Nanobody variants against an eL8/eL30/eS12/Gadd45 domain protein

The surface covered by the nanobody combined an exposed strand, the helices beside it and a proline-containing stretch near the C-terminus. It belonged to a ribosomal protein eL8/eL30/eS12/Gadd45 domain-containing protein from unclassified Candidatus Epulonipiscium. All structures and rankings here were computed, and none was measured.

Target sequence: MNKIYQLLSLSQKGRNLISGEFAAKQAVLDNKAFLVIVSKEASENTKKLFRDKCNYRNISIRIWGESSLLGKCLGKDYRVVIALTNEKLATKILSMIDEHEPIPGQSLIEK

Starting nanobody: QVQLVETGGGLVQPGGSLRLSCTASGYTFNLSYMNWVRQAPGKGLEWLSGINLDGTRDYYVDSVKGRFTISRDNAKNTLYLQMNSLQPDDTAVYFCAAFQIYFTPSHVKIYWGQGTQVTVSS

Predicted starting complex, target first:
């Protein structure tokens, strides 16, 4: 099992995670979210909604994971959207999602 | 509102050392990739070093490798640059920059500090 799903399961057990499209949207609007994860299988409308809401509030968002695996690690069948409500856990999970991405910096500056 | 404030610049003789600090407020520092950038008089911006969210990966331009060390203290919302073996061509305004990957690596919000002057002269 990917370590990210393990940390999501731990975050749920610690009450550091809100899941479900309605509940996650409310967490974003209430400024409780530090990281939003939207499943790769979410509709484009759902992806755009959360992207726009998170951008306005400077909340990081990632399209990551499969709906079935997100559900499974949280004890549910499917989950499409989740919000991390603890900064330290959100930072760690985000760091792991981005682990293999190039770090932005040099290419954006050197022109 | 987002603020980045650099401190620690000054005048130093060749071979000397300085430690720059950059303190952040008004956003979540821990969720940003942090960078040091400099601008020498009459020159463009030069990227020097970058560090990931938790400080486990750092990167340097070749000209400063072995002389400069980037680090971050997420509990204090502070970024550091330790500069050793300074030479006159290190003279520049030094900026910290916070790069928030909002969505994908092509969707980056960039926040800049005001800069701090470093002058290396005998």
């Amino acid at each position: 099992m990917n370590k990210i799903y393990q940390l999501l399961s731990l975050s749920q057990k610690g009450r550091n995670l809100i899941s479900g499209e309605f509940a996650a949207k409310q967490a974003v609007l209430d400024n409780k979210a530090f990281l939003v994860i939207v499943s790769k299988e979410a509709s484009e409308n759902t992806k755009k909604l959360f992207r726009d809401k998170c951008n306005y509030r400077n909340i990081s968002i990632r399209i990551w994971g499969e709906s079935s695996l997100l559900g499974k690690c949280l004890g549910k069948d499917y989950r499409v959207v989740i919000a991390l409500t603890n900064e330290k856990l959100a930072t760690k999970i985000l760091s792991m999602i981005d682990e293999h991405e190039p770090i932005p910096g040099q290419s954006l500056i050197e022109k | 509102q987002v603020q980045l404030v650099e401190t620690g610049g000054g005048l130093v003789q060749p071979g000397g050392s300085l430690r720059l600090s950059c303190t952040a407020s008004g956003y979540t520092f821990n969720l940003s990739y942090m960078n040091w950038v400099r601008q020498a008089p009459g020159k463009g911006l030069e990227w020097l070093s970058g560090i990931n969210l938790d400080g486990t990966r750092d990167y340097y331009v070749d000209s400063v490798k072995g002389r400069f060390t980037i680090s971050r203290d997420n509990a204090k919302n502070t970024l550091y640059l330790q500069m050793n073996s300074l030479q006159p061509d290190d003279t520049a305004v030094y900026f910290c920059a916070a790069f928030q990957i909002y969505f994908t690596p092509s969707h980056v919000k960039i926040y800049w500090g005001q800069g701090t002057q470093v002058t290396v002269s005998s």

Numbering ran sequentially along each chain, without an antibody scheme. Every mutation was made in the nanobody and compared with the working design, the best so far, which was initially the starting sequence.

Leucine 31 to alanine in CDR1, with tyrosine 102 to asparagine in CDR3, underperformed in silico. Leu31 had rested on the target's Phe34 and Thr91, while Tyr102 had touched target Asn55 and paired backbones with Ile61. No reliable complex emerged, and the effects of the two smaller side chains could not be separated.

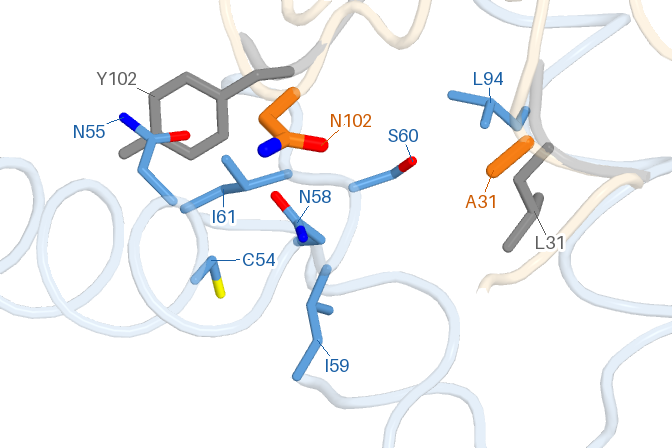
Leucine 31 to alanine and tyrosine 102 to asparagine, with old side chains gray, new ones orange and target residues, including Asn55, Ile61 and Leu94, blue. The close-ups each come from a single predicted structure, whose polar contacts are dashed; some don't hold up in repeat predictions, and the text doesn't count them.

Phenylalanine 99 to alanine in CDR3 ranked about level and was not kept. The ring had covered the target's Pro104, Gly105, Leu108 and Ile109, whereas alanine only grazed Pro104. New contacts elsewhere, including binder Ile110 against target Leu108, may have compensated.

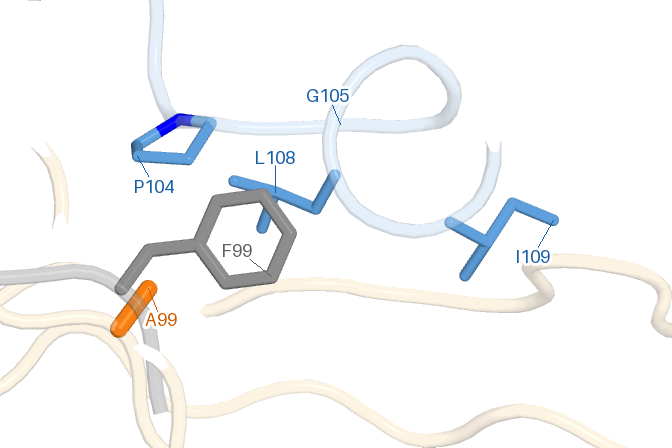
Phenylalanine 99 to alanine, with target Pro104, Leu108 and Ile109.

Isoleucine 101 to tyrosine in CDR3 was inferior by the score. Isoleucine had lain against the target's Arg62 and Pro104, with its backbone hydrogen-bonded to Arg62. The tyrosine design could not be placed confidently, perhaps because the ring needed more room.

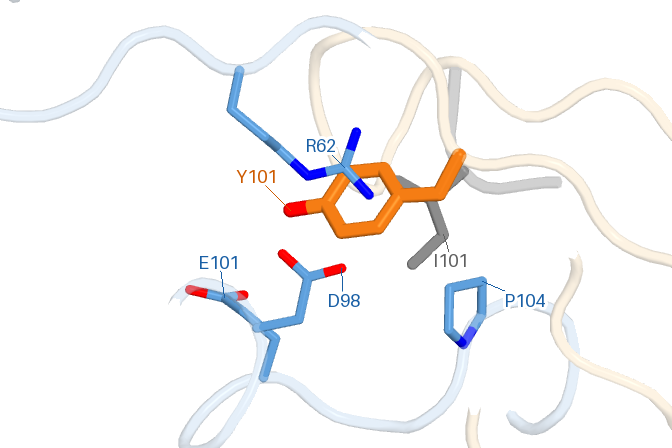
Isoleucine 101 to tyrosine, near target Arg62 and Pro104.

Tyrosine 102 to leucine ranked higher and entered the working design. Leucine retained the contact with target Asn55 and the backbone pairing with Ile61, adding packing against Asn58 and a backbone hydrogen bond to Arg62. The smaller side chain may have seated CDR3 better along the strand, although binder Lys109 lost its bonds to target Asn55.

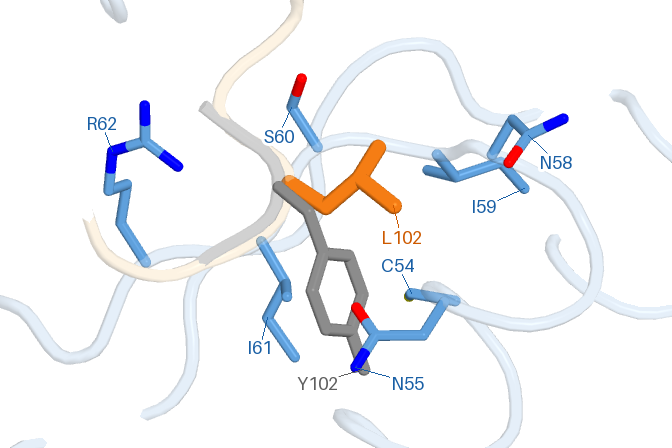
Tyrosine 102 to leucine, with target Asn55, Asn58, Ile61 and Arg62.

Asparagine 30 to lysine in CDR1 and glutamine 100 to leucine in CDR3 together ranked far lower. Asn30 had hydrogen-bonded to target Glu87, and Gln100 to target Ser60 and the Asn58 backbone. Leucine cannot form side-chain hydrogen bonds, but with two mutations and no dependable structure, the cause stayed open.

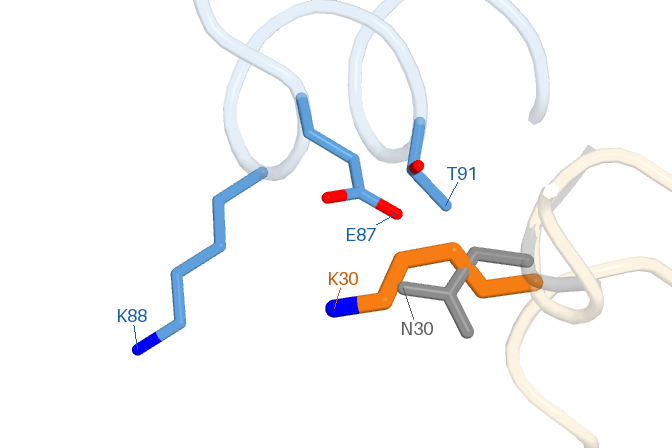
Asparagine 30 to lysine, beside target Glu87, Lys88 and Thr91.

Asparagine 30 to serine with leucine 102 to phenylalanine left the ranking essentially unchanged and was set aside. Ser30 hydrogen-bonded to target Thr91 as well as Glu87. Phe102 exchanged contact with target Asn55 for Ile59 and preserved the backbone bonds to the strand.

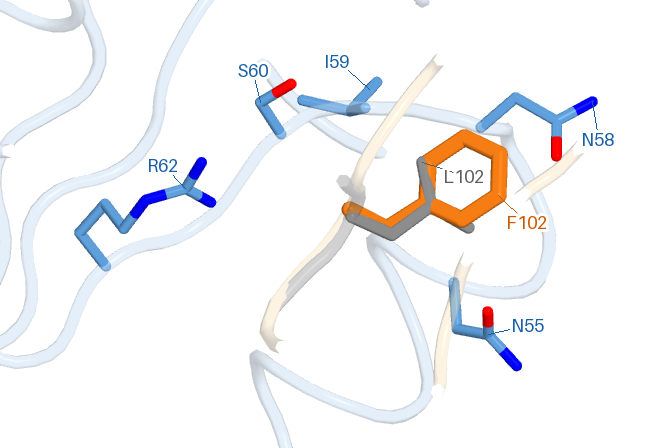
Leucine 102 to phenylalanine, with target Asn55, Asn58 and Ile59.

Phenylalanine 103 to aspartate in CDR3 made little difference to the score, so phenylalanine stayed. Its ring had lain against the target's Arg51, Ile61 and Ile63. Aspartate gave up both isoleucines but formed a salt bridge with Arg51 and a hydrogen bond to target Asn55, apparently an even trade of nonpolar for polar contacts.

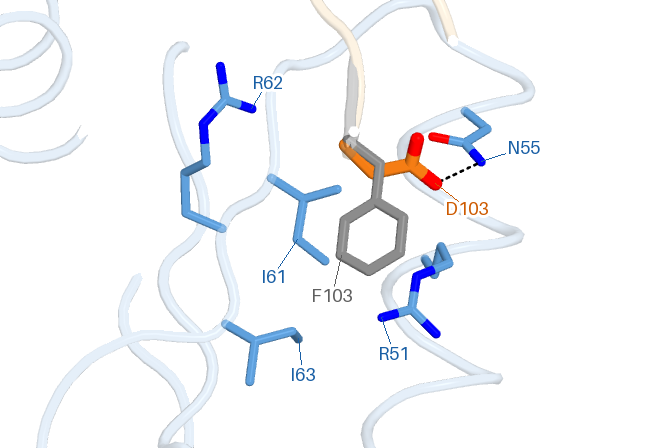
Phenylalanine 103 to aspartate, with target Arg51, Asn55 and Ile63.

Leucine 31 to histidine was predicted to destabilize the complex severely. Histidine still touched the target's Phe34 and Thr91 and added hydrogen bonds to Ser60, Thr91 and the Phe34 backbone. However, binder Gln100 lost its bond to target Ser60, and binder Asn30 and Leu102 each lost some packing. A polar ring in this largely nonpolar spot probably cost more than its new bonds returned.

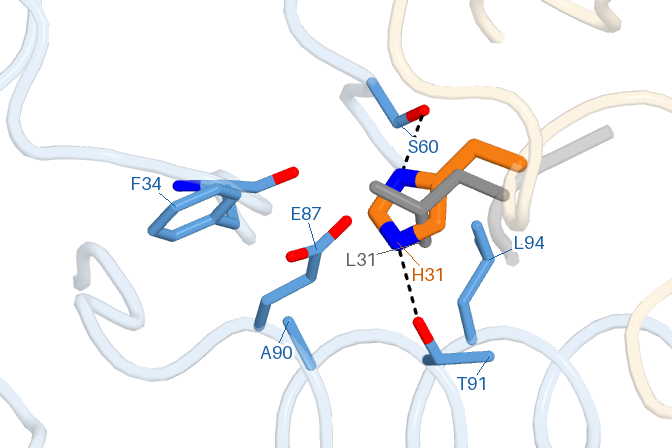
Leucine 31 to histidine, among target Phe34, Ser60, Thr91 and Leu94.

Asparagine 52 to arginine in CDR2 outperformed the working design in silico and was carried forward. Asparagine had touched target Ile103, whereas arginine hydrogen-bonded to the backbone of target Asp98 and Glu101. Binder Arg57 lost its own bonds to that stretch. A long, positive side chain at position 52 plausibly suited the backbone carbonyls at this acidic helix end.

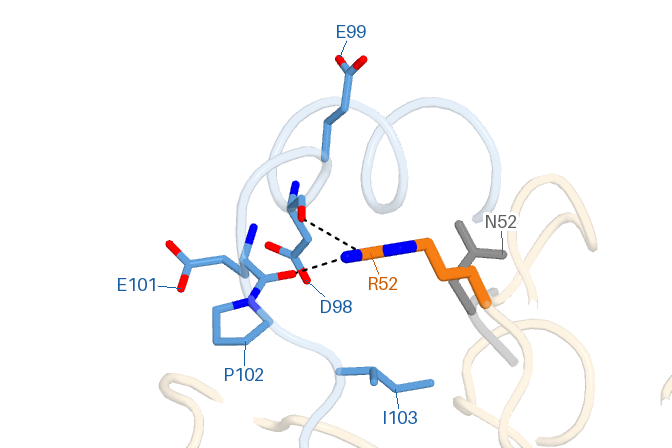
Asparagine 52 to arginine, with target Asp98, Glu101 and Ile103.

Tyrosine 27 to leucine in CDR1, paired with isoleucine 101 to glutamine, was far inferior by the score. Tyr27 had leaned on target Phe34, but leucine found no lasting partner. Gln101 stayed against target Pro104 yet lost the backbone bond to Arg62, and binder Gln100 released target Ser60. Either mutation could have been responsible.

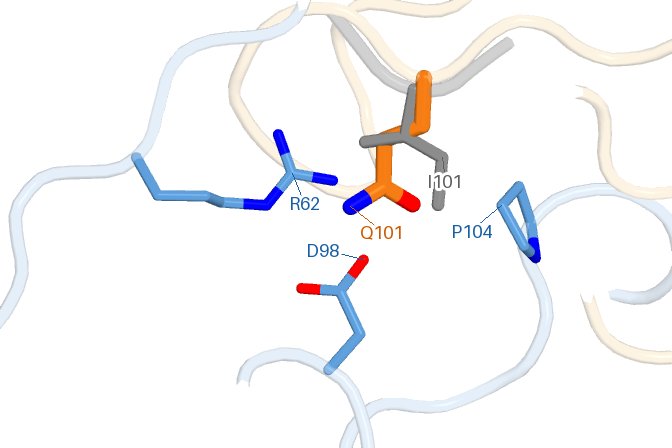
Isoleucine 101 to glutamine, near target Arg62, Asp98 and Pro104.

With phenylalanine 103 to histidine, the design ranked lower. Histidine kept the target's Arg51 and Ile61 and hydrogen-bonded to Asn55, but lost Ile63 and a backbone bond to Arg62. Unlike aspartate, it had no salt bridge to offset the reduced packing, which may explain the difference.

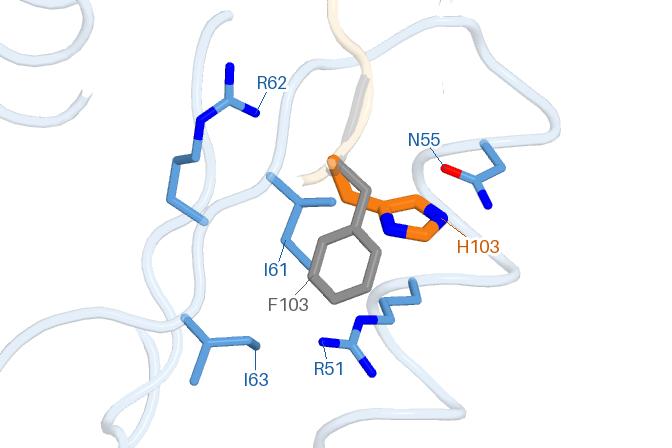
Phenylalanine 103 to histidine, with target Arg51, Asn55 and Ile61.

Phenylalanine 103 to valine underperformed badly in silico. No trustworthy arrangement of the complex was obtained. Valine presumably lacked both the reach of the ring across target Arg51, Ile61 and Ile63 and the compensating charge of aspartate.

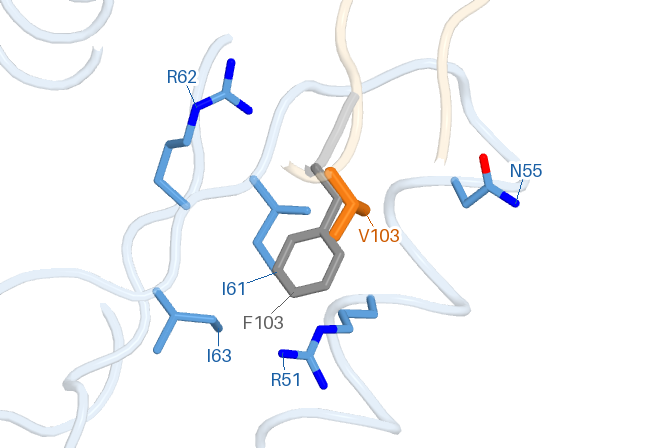
Phenylalanine 103 to valine, with target Arg51, Ile61 and Ile63.

Isoleucine 101 to tyrosine, now in a nanobody carrying Leu102 and Arg52, ranked far lower. The binding geometry was again uncertain, consistent with limited space beside target Pro104, where the binder's backbone had bonded to target Ser60 and Arg62.

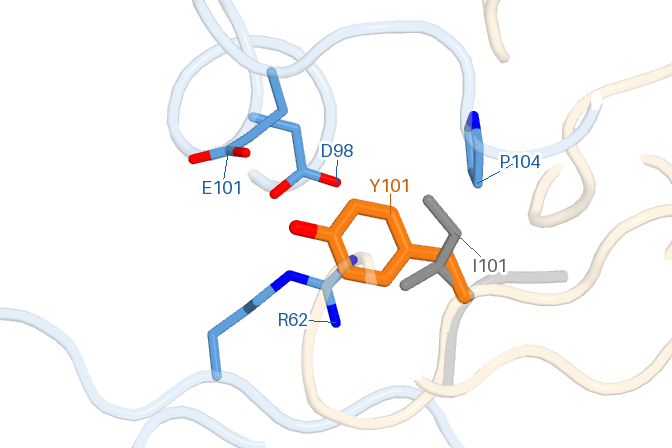
Isoleucine 101 to tyrosine, among target Arg62, Asp98, Glu101 and Pro104.

Valine 108 to tryptophan and tyrosine 111 to arginine, both in CDR3, were together predicted to destabilize the complex greatly. Val108 had touched target Leu108, and Tyr111 had only brushed target Asn58. Added bulk or added charge might have interfered, but there was no reliable model to inspect.

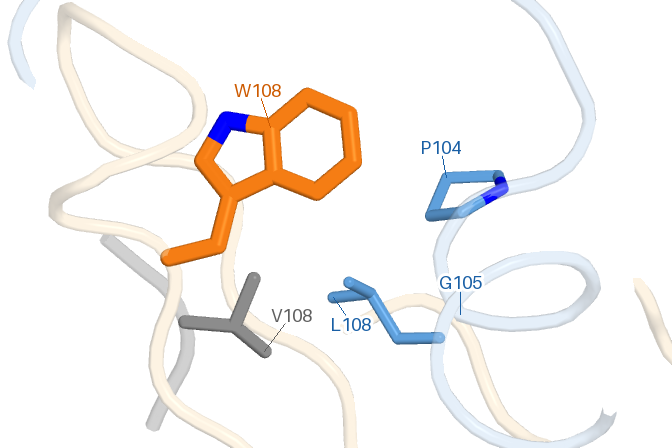
Valine 108 to tryptophan, near target Pro104, Gly105 and Leu108.

Combining phenylalanine 99 to leucine with glutamine 100 to phenylalanine gave a design inferior by the score. Leu99 held the target's Pro104 and Leu108 but no longer reached Gly105 or Ile109. Phe100 rested against target Asn58, without glutamine's hydrogen bonds to that residue's backbone and to Ser60.

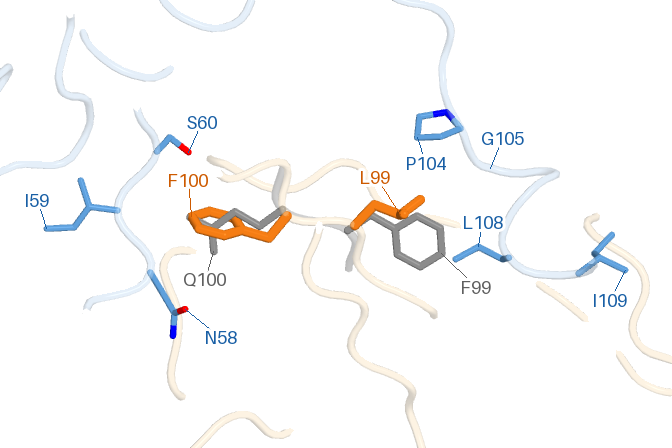
Phenylalanine 99 to leucine and glutamine 100 to phenylalanine, with target Asn58, Ser60, Pro104 and Leu108.

Asparagine 30 to serine, together with tyrosine 59 to histidine in CDR2, was superior by the score, and both joined the working design. Ser30 kept the hydrogen bond to target Glu87 and added one to Thr91. His59 bonded to target Gln106 in place of tyrosine's packing against Ile103, which binder Asp58 now touched. The added polar contacts may have helped, but neither mutation was tested alone.

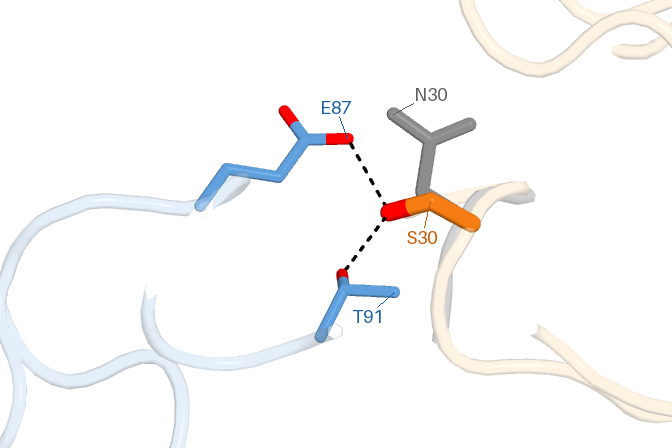
Asparagine 30 to serine, beside target Glu87 and Thr91.

Phenylalanine 99 to leucine by itself ranked about the same and was not adopted. Of the ring's target partners only Pro104 remained, while binder Asn35, Trp47 and Val108 gained contacts along the target's C-terminal helix. This suggested that replacing Gln100 had been the costly part of the earlier pair, although the background differed.

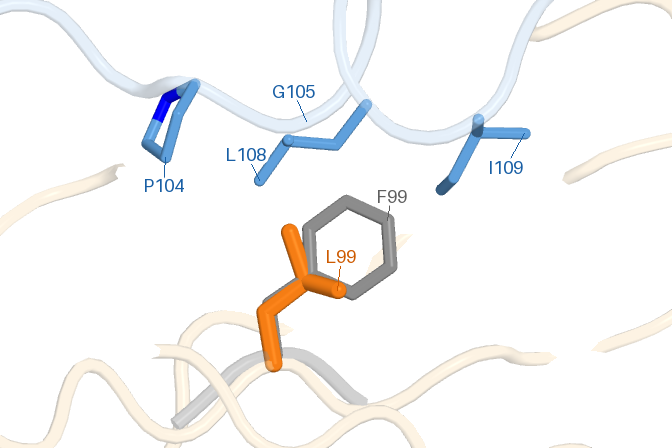
Phenylalanine 99 to leucine, with target Pro104, Gly105, Leu108 and Ile109.

Histidine 59 to asparagine with phenylalanine 103 to glutamine underperformed in silico. Asn59 lost the bond to target Gln106 and made no stable replacement. Gln103 hydrogen-bonded to target Arg51 but left Ile61 and Ile63. Either loss could have mattered.

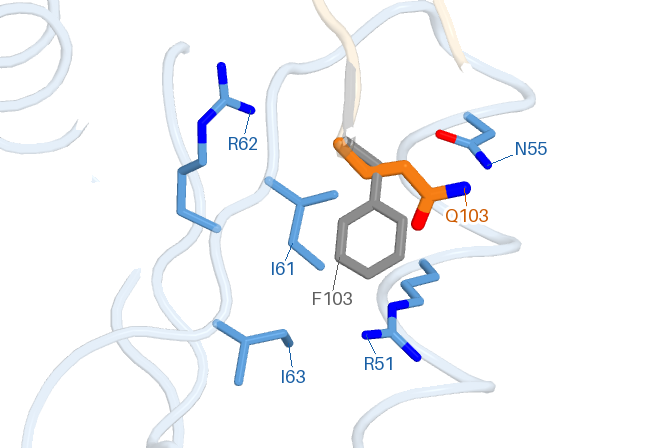
Phenylalanine 103 to glutamine, with target Arg51, Ile61 and Ile63.

Aspartate 58 to isoleucine in CDR2 ranked lower. Although more hydrophobic, isoleucine scarcely reached target Ile103, which aspartate had contacted. Binder His59 settled against Ile103 instead and lost its bond to target Gln106, a possible reason for the decline.

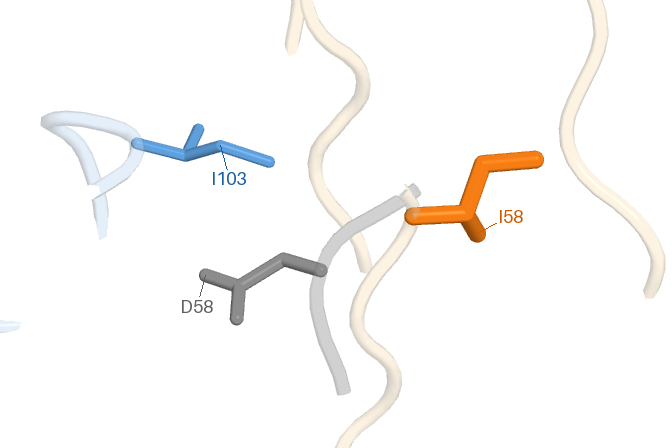
Aspartate 58 to isoleucine, beside target Ile103.

The best design overall carried asparagine 30 to serine, asparagine 52 to arginine, tyrosine 59 to histidine and tyrosine 102 to leucine. It ranked far higher than the start, and its interface was predicted with confidence.

Final nanobody: QVQLVETGGGLVQPGGSLRLSCTASGYTFSLSYMNWVRQAPGKGLEWLSGIRLDGTRDHYVDSVKGRFTISRDNAKNTLYLQMNSLQPDDTAVYFCAAFQILFTPSHVKIYWGQGTQVTVSS

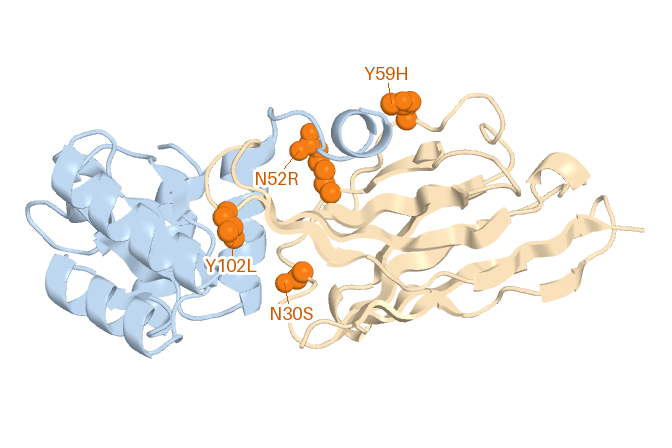
The whole final complex, with the target pale blue, the binder pale orange and side chains that differ from the start as orange spheres.

The predictions favored a binder whose CDR3 backbone bonded to the target strand at Ile61 and Arg62. In that loop they preferred a hydrogen-bonding glutamine at 100, a compact nonpolar isoleucine at 101, leucine over tyrosine at 102, and phenylalanine at 103, matched only by an aspartate paired with target Arg51. Elsewhere they favored nonpolar Leu31 against target Phe34 and Thr91, Arg52 reaching the backbone around target Glu101, and Ser30 and His59, taken together, as hydrogen-bonding partners. The binder's framework residues Val37, Trp47 and Trp112 covered target Ile109 but were never varied, and binder position 99 tolerated smaller side chains despite its broad contacts.

The predictions disfavored histidine at 31, isoleucine at 58, tyrosine at 101, and valine or histidine at 103, as well as both mutation pairs that put a nonpolar residue at 100. Extra hydrogen bonds did not by themselves ensure a higher rank, and their value seemed to depend on which neighboring contacts survived.